# Side-chain changes in a minibinder against PapB

The target was PapB, the major pilus subunit operon regulatory protein of Enterobacteriaceae.

Target sequence: MKSSVGQEMSFLLNIRENVLLPGSMSEMHFFLLIGISSIHSDRVILAMKDYLVGGHSRKEVCEKYQMNNGYFSTTLGRLIRLNALAARLAPYYTDESSAFTE

Starting binder sequence: SLTPAQAEQIFAVLLRQLREVIETGGDPDDLVRILRMIVRVGRYLDDDRDISELATVFEILQELYGDYFDDDLEDELDDFIRWARRRERRSQ

Predicted starting complex, target first:
Amino acid sequence: MKSSVGQEMSFLLNIRENVLLPGSMSEMHFFLLIGISSIHSDRVILAMKDYLVGGHSRKEVCEKYQMNNGYFSTTLGRLIRLNALAARLAPYYTDESSAFTE
Amino acid sequence: SLTPAQAEQIFAVLLRQLREVIETGGDPDDLVRILRMIVRVGRYLDDDRDISELATVFEILQELYGDYFDDDLEDELDDFIRWARRRERRSQ
């Protein structure tokens, strides 16, 4: 049984796999992620794009698009969880075992 | 000063808080505040794995979020990392 420290440390050691960092996402990846999300506001979509694709800071984005800090955090949290789920779904659409040699 | 057992208890709470801040794209001021507490509590830990892993986490966080860190925090993190790596070499 892992301790609470062990669980949190594992998350932090693998942070790039568990969060979405500013400027870390290609435009196509962002487009697809938004396409499977429930986010429909153009303002919110542009804000998240400036952050995730453009690499602008959280403060710049919140000021530019008039988003409060809590709303930004909630929105980003939704995208983080959706992206992690999409990554876990990927093997069901790509299957190296199906590339059998005949 | 803290016993290692007290430090581990506090450390667990602080790591959970750090995770929450990161998972929500959190406020840079919260990151700095939480990390400063973690680096100070970390000096009281006596579990070599925890110390080594924490140093690695600090290196990762400096790479990813370092633009938010002031010079004092950067120095504290660097000092911890050097201490942890020296400790690793002595234990090998």

None of these binders was made or assayed; all structures and binding outcomes are computed predictions.

## 1. Variant D30E

When D30E was put into the starting binder, predicted affinity for the target rose. Neither aspartate nor glutamate at this helix 2 position kept a steady contact with PapB. Elsewhere, binder Leu64 gained packing against target Ile15, but the contacts did not show how the longer side chain had helped. This variant became the incumbent, the best design so far.

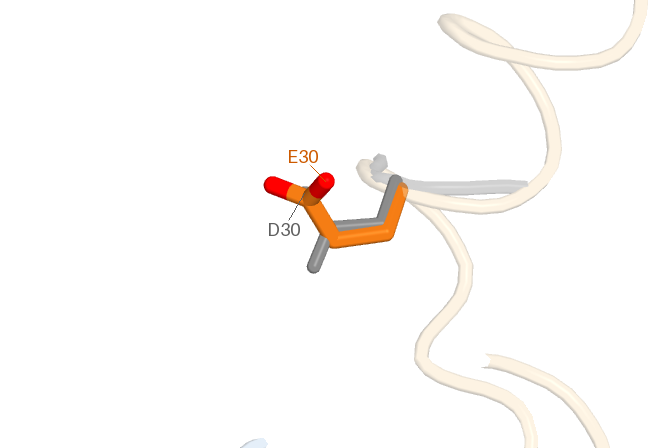
D30E, with the old binder laid onto the new pose and the old side chain gray, the new one orange; target residues, blue in close-ups, are here too distant to be drawn. Here and below, any dashes link polar atoms that lie close in one sampled model; some don't hold up in repeat predictions, and the text doesn't count them.

## 2. Variant E74F

The mutation E74F severely hurt predicted binding. Position 74, in binder helix 4, had no lasting contact with the target before or after. Binder Ile22 gained packing on target Val19, but target Arg58 lost its backbone hydrogen bonds with binder Gly25 and Gly26 and its packing with binder Tyr68. The cost may have come from this looser hold on the arginine. The incumbent was retained.

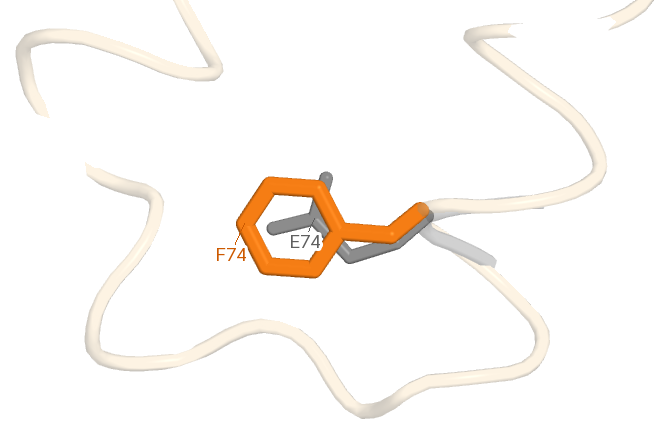
E74F, with the old binder laid onto the new pose and no target residue near enough to be drawn.

## 3. Variant A5P, F11I, G42A

For a binder taking on A5P, F11I and G42A, the computed result was a loss of binding. Binder positions 5 and 42, in helices 1 and 2, made no steady target contact in either form. Binder Phe11, in helix 1, had packed against target Val5 and Met9, and the smaller isoleucine did not sustain this. That loss was a plausible cause, though the mutations were not separated. None was kept.

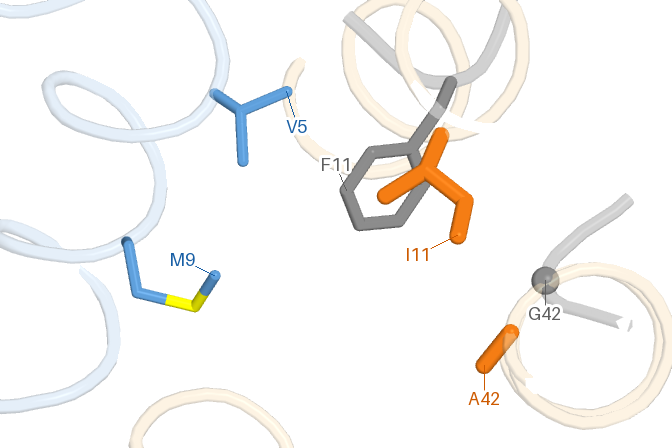
F11I and G42A, with target Val5 and Met9.

## 4. Variant E63A

Applied to the incumbent, E63A strongly disfavored modelled binding. Glu63, in binder helix 3, had formed a salt bridge with target Arg16, which the short, uncharged alanine only grazed. Binder Gly26 and Tyr68 also lost their contacts with target Arg58. In this setting alanine apparently gave up a charge pair without finding a new partner, and the variant was dropped.

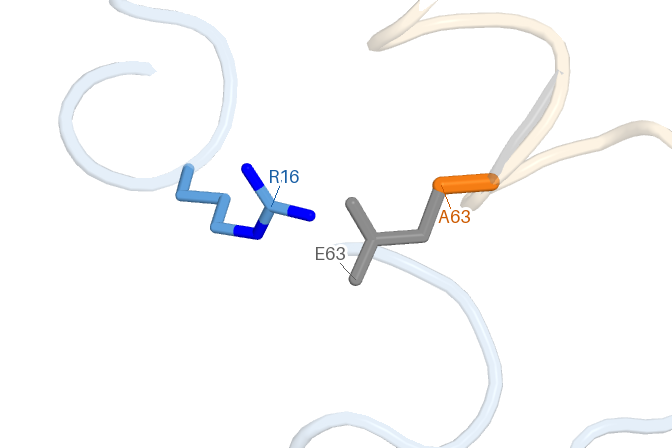
E63A beside target Arg16, with the old binder laid onto the new pose.

## 5. Variant E8W

Following E8W, the binder was predicted to bind more weakly. Binder Glu8, in helix 1, had only brushed target Val5, whereas tryptophan packed against target Lys2 and Val5. Meanwhile, binder Arg16 lost its packing on target Glu8. Added contact near the tip of the target chain was perhaps worth less than the packing given up, and the incumbent stood.

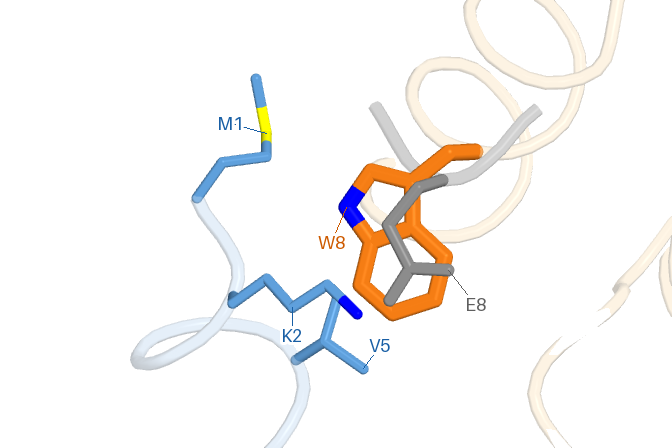
E8W, with target Met1, Lys2 and Val5.

## 6. Variant T56I

When T56I was introduced, predicted affinity fell. Threonine and isoleucine at this helix 3 position both rested against target Leu13, so the more hydrophobic side chain reached no new partner. A salt bridge between binder Arg16 and target Glu8 disappeared, which may have outweighed any local benefit. The incumbent was unchanged.

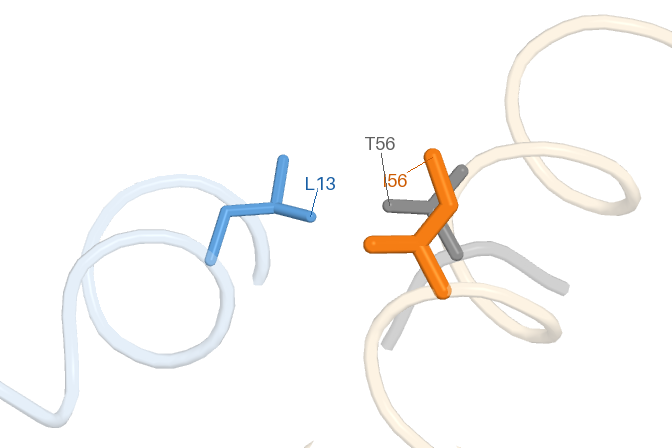
T56I, with target Leu13.

## 7. Variant I22L, V57I, E63Y

Taken together, I22L, V57I and E63Y hurt predicted binding. In binder helix 1, Leu22 kept the packing on target Ile15 but lost that on target Phe11. In helix 3, Ile57 added target Met9 to its partners Leu12 and Leu13, while binder Tyr63 lay against target Arg16 in place of the salt bridge. Binder Ile60 also lost contact with target Leu13. The lost charge pair and packing were both possible causes, and no single mutation could be blamed. The variant was discarded.

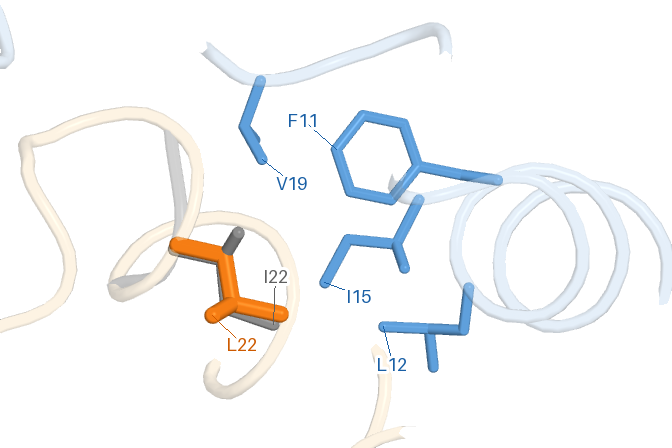
I22L, with target Phe11, Leu12, Ile15 and Val19.

## 8. Variant T56I, E63A, E74F

Applied jointly to the incumbent, T56I, E63A and E74F favored modelled binding, although each had been harmful alone in the same background.

The binder shifted on the target. Its Ile56 still lay against target Leu13, but its Ala63 now packed on target Val19, having given up the salt bridge to target Arg16. Binder Phe74 met target Arg58 and Lys59, whose long aliphatic stems and positive ends can both suit an aromatic ring. Binder Glu59 gained packing on target Pro22, and binder Ile60 on target Ile15 and Arg16. In exchange, binder Gly25, Gly26 and Pro28 released target Arg58.

A reasonable inference was that the small alanine let helix 3 settle differently, while isoleucine and phenylalanine supported the new pose. The credit belonged to the combination, which joined D30E in the new incumbent.

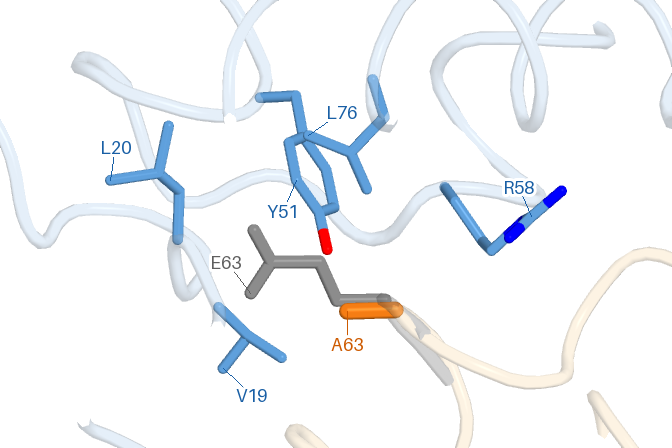
E63A among target Val19, Leu20, Tyr51, Arg58 and Leu76, with the old binder laid onto the new pose.

## 9. Variant F74W

Following F74W, predicted binding was far weaker. Tryptophan did not keep the phenylalanine's packing on target Arg58 and Lys59, and the pose shifted. Binder Gly25 and Pro28 returned to target Arg58, while binder Glu59 and Ile60 lost their recently gained contacts. The larger indole probably fitted poorly where the phenyl ring had sat, so aromatic character alone seemed insufficient. The incumbent kept Phe74.

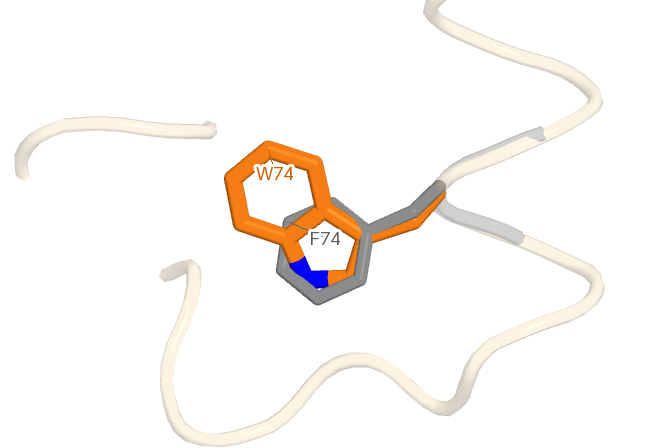
F74W, with the old binder laid onto the new pose and no target residue within drawing range.

## 10. Variant L54F

When L54F was put into the binder, computed affinity fell. Leu54, in binder helix 3, had scarcely reached target Met9, and phenylalanine packed against it. Despite some further gains, helix 1 lost the packing of binder Phe11 on target Met9, binder Leu15 on target Val5 and binder Arg16 on target Glu8. The new ring may have competed with helix 1 for the methionine. It was not carried forward.

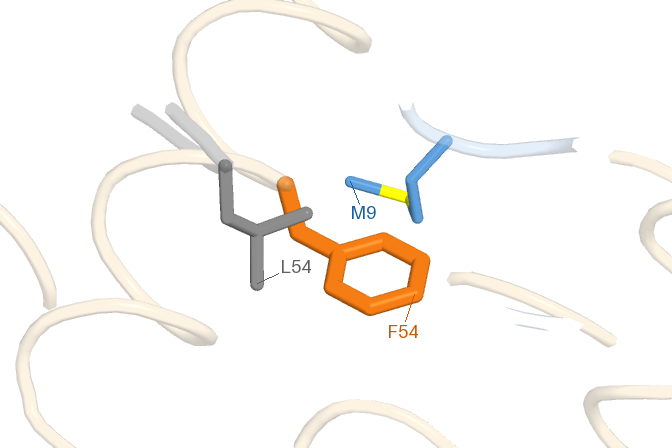
L54F, with target Met9.

## 11. Variant R16N, G66D, D67H

The combination of R16N, G66D and D67H greatly hurt predicted binding. In the incumbent, binder Arg16 of helix 1 had packed on target Glu8. In helix 3, Gly66 had made a backbone hydrogen bond to target Asn69, and binder Asp67 had lightly touched target Arg58, Asn69, Gly70 and Ser73. The variant could not be placed reliably on PapB, so there were no new contacts to explain the result. The incumbent remained.

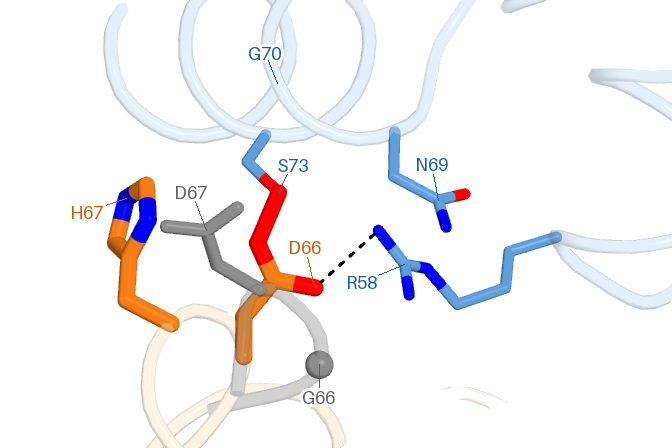
G66D and D67H, with target Arg58, Asn69, Gly70 and Ser73.

## 12. Variant D50E

For a binder taking on D50E, the predicted result was an improvement in binding. Both acids at this helix 3 position made only glancing contact with target Val5 and Met9, so the contacts did not explain the gain. Glutamate generally suits a helix better than aspartate, which might have contributed. The variant became the incumbent.

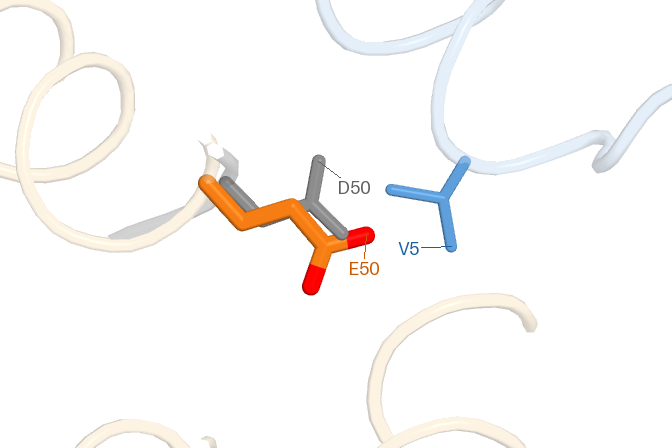
D50E, with target Val5.

## 13. Variant F11L

Applied to the incumbent, F11L disfavored computed binding. Binder Leu11 held on to target Val5 but no longer packed on target Met9. Binder Leu54 and Val57 picked up the methionine, while binder Ile22 lost target Ile15. As with isoleucine earlier, an aliphatic side chain seemed unable to span the patch that the ring covered. Phenylalanine stayed.

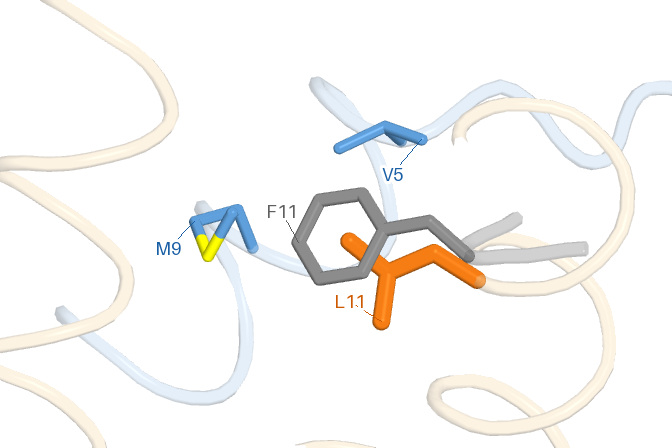
F11L, with target Val5 and Met9.

## 14. Variant E88I

Following E88I, the binder was expected to bind far more weakly. Neither side chain at this helix 4 position engaged the target steadily. Binder Asp67 made new contacts with target Ser73 and Thr74, but binder Glu59 left target Pro22, and binder Gln62 and Gly66 lost their backbone hydrogen bonds to target Arg58 and Asn69. How the mutation produced these changes was unclear. It was rejected.

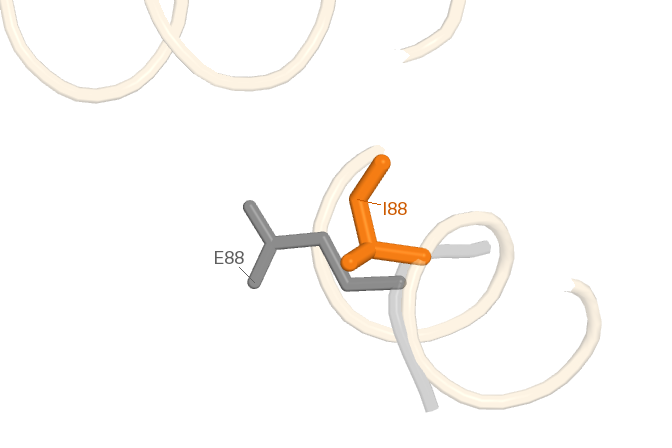
E88I, with the old binder laid onto the new pose and no target residue close enough to appear.

## 15. Variant I56T, D67A, D78N

When I56T, D67A and D78N were introduced, predicted affinity fell sharply. Binder Thr56 still packed on target Leu13. Binder Asp67 had by now formed a salt bridge with target Arg58 and a hydrogen bond with target Ser73, and alanine kept neither. In helix 4, Asn78 lost the aspartate's hydrogen bond to target Ser57. The pose shifted, costing binder Glu59 and Ile60 some packing. Removal of the polar anchors was a likely contributor, though no mutation was isolated. The incumbent stood.

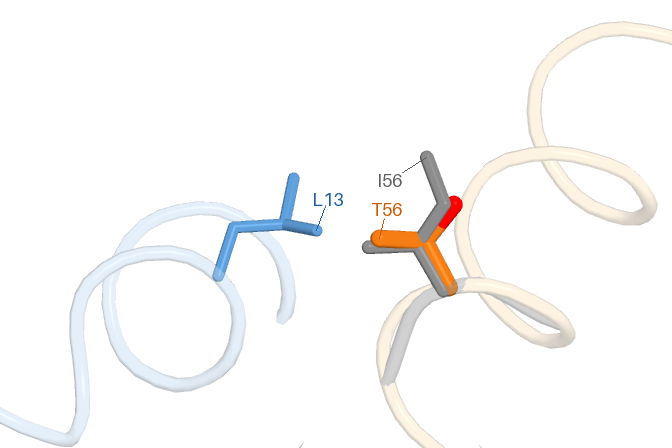
I56T beside target Leu13, with the old binder laid onto the new pose.

## 16. Variant I56Q

The mutation I56Q badly hurt modelled binding. Glutamine still lay against target Leu13, but the pose moved, breaking the contacts of binder Glu59 with target Pro22, binder Ile60 with target Leu21 and binder Gln62 with target Arg58. A flexible, polar side chain apparently supported the incumbent's pose less well than compact, nonpolar isoleucine, which was retained.

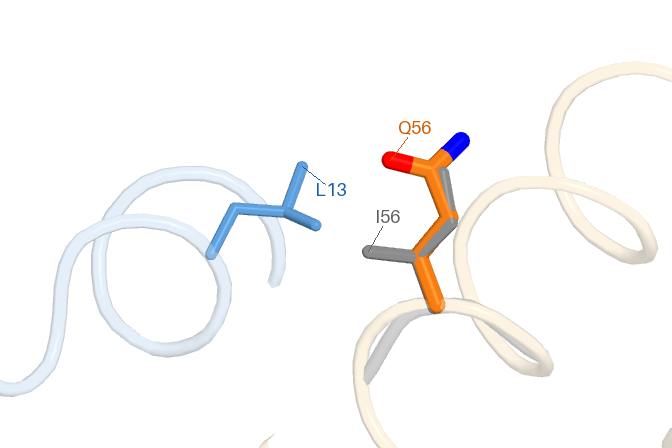
I56Q beside target Leu13, with the old binder laid onto the new pose.

## The resulting design

The best design was variant 12, which carried D30E, D50E, T56I, E63A and E74F. It was predicted to bind far better than the starting binder, and its interface was modelled with confidence.

Final binder sequence: SLTPAQAEQIFAVLLRQLREVIETGGDPDELVRILRMIVRVGRYLDDDREISELAIVFEILQALYGDYFDDDLFDELDDFIRWARRRERRSQ

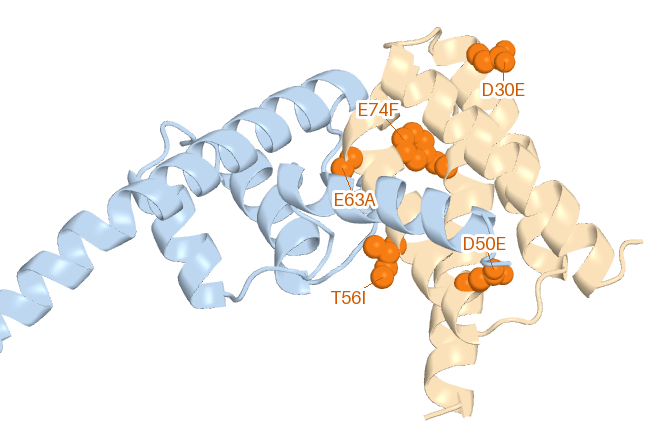
The whole final complex, with the target pale blue, the binder pale orange and the side chains that differ from the start as orange spheres.

## What the predictions favored against PapB

The predictions favored nonpolar cover for the target stretch from Val5 to Leu21. Binder helix 1 supplied Phe11, Leu15, Leu18 and Ile22, with its Arg19 paired to target Glu8. Helix 3 supplied Ile56, Val57, Ile60, Ala63 and Leu64. At binder position 11, phenylalanine was preferred, spanning target Val5 and Met9.

Around target Arg58 and Lys59, they favored acidic side chains and a phenyl ring. Binder Asp67 and Asp75 formed the respective salt bridges, and binder Phe74 packed on both residues. Binder Asp78 hydrogen-bonded to target Ser57, while binder Gln62 and Gly66 made backbone hydrogen bonds to target Arg58 and Asn69. The binder's nonpolar Ile56, small Ala63 and aromatic Phe74 were favored as a set, though none helped when introduced alone. Glutamate was preferred to aspartate at binder positions 30 and 50, for reasons the contacts left open.

The predictions argued against larger rings at binder positions 8, 54 and 74, an aliphatic residue at 11, glutamine at 56 and isoleucine at 88. Removing the acids at 67 and 78 also looked costly, although it was tried only alongside other mutations. A new local contact was often accompanied by losses elsewhere, so each side chain was best judged by its modelled effect on the whole interface.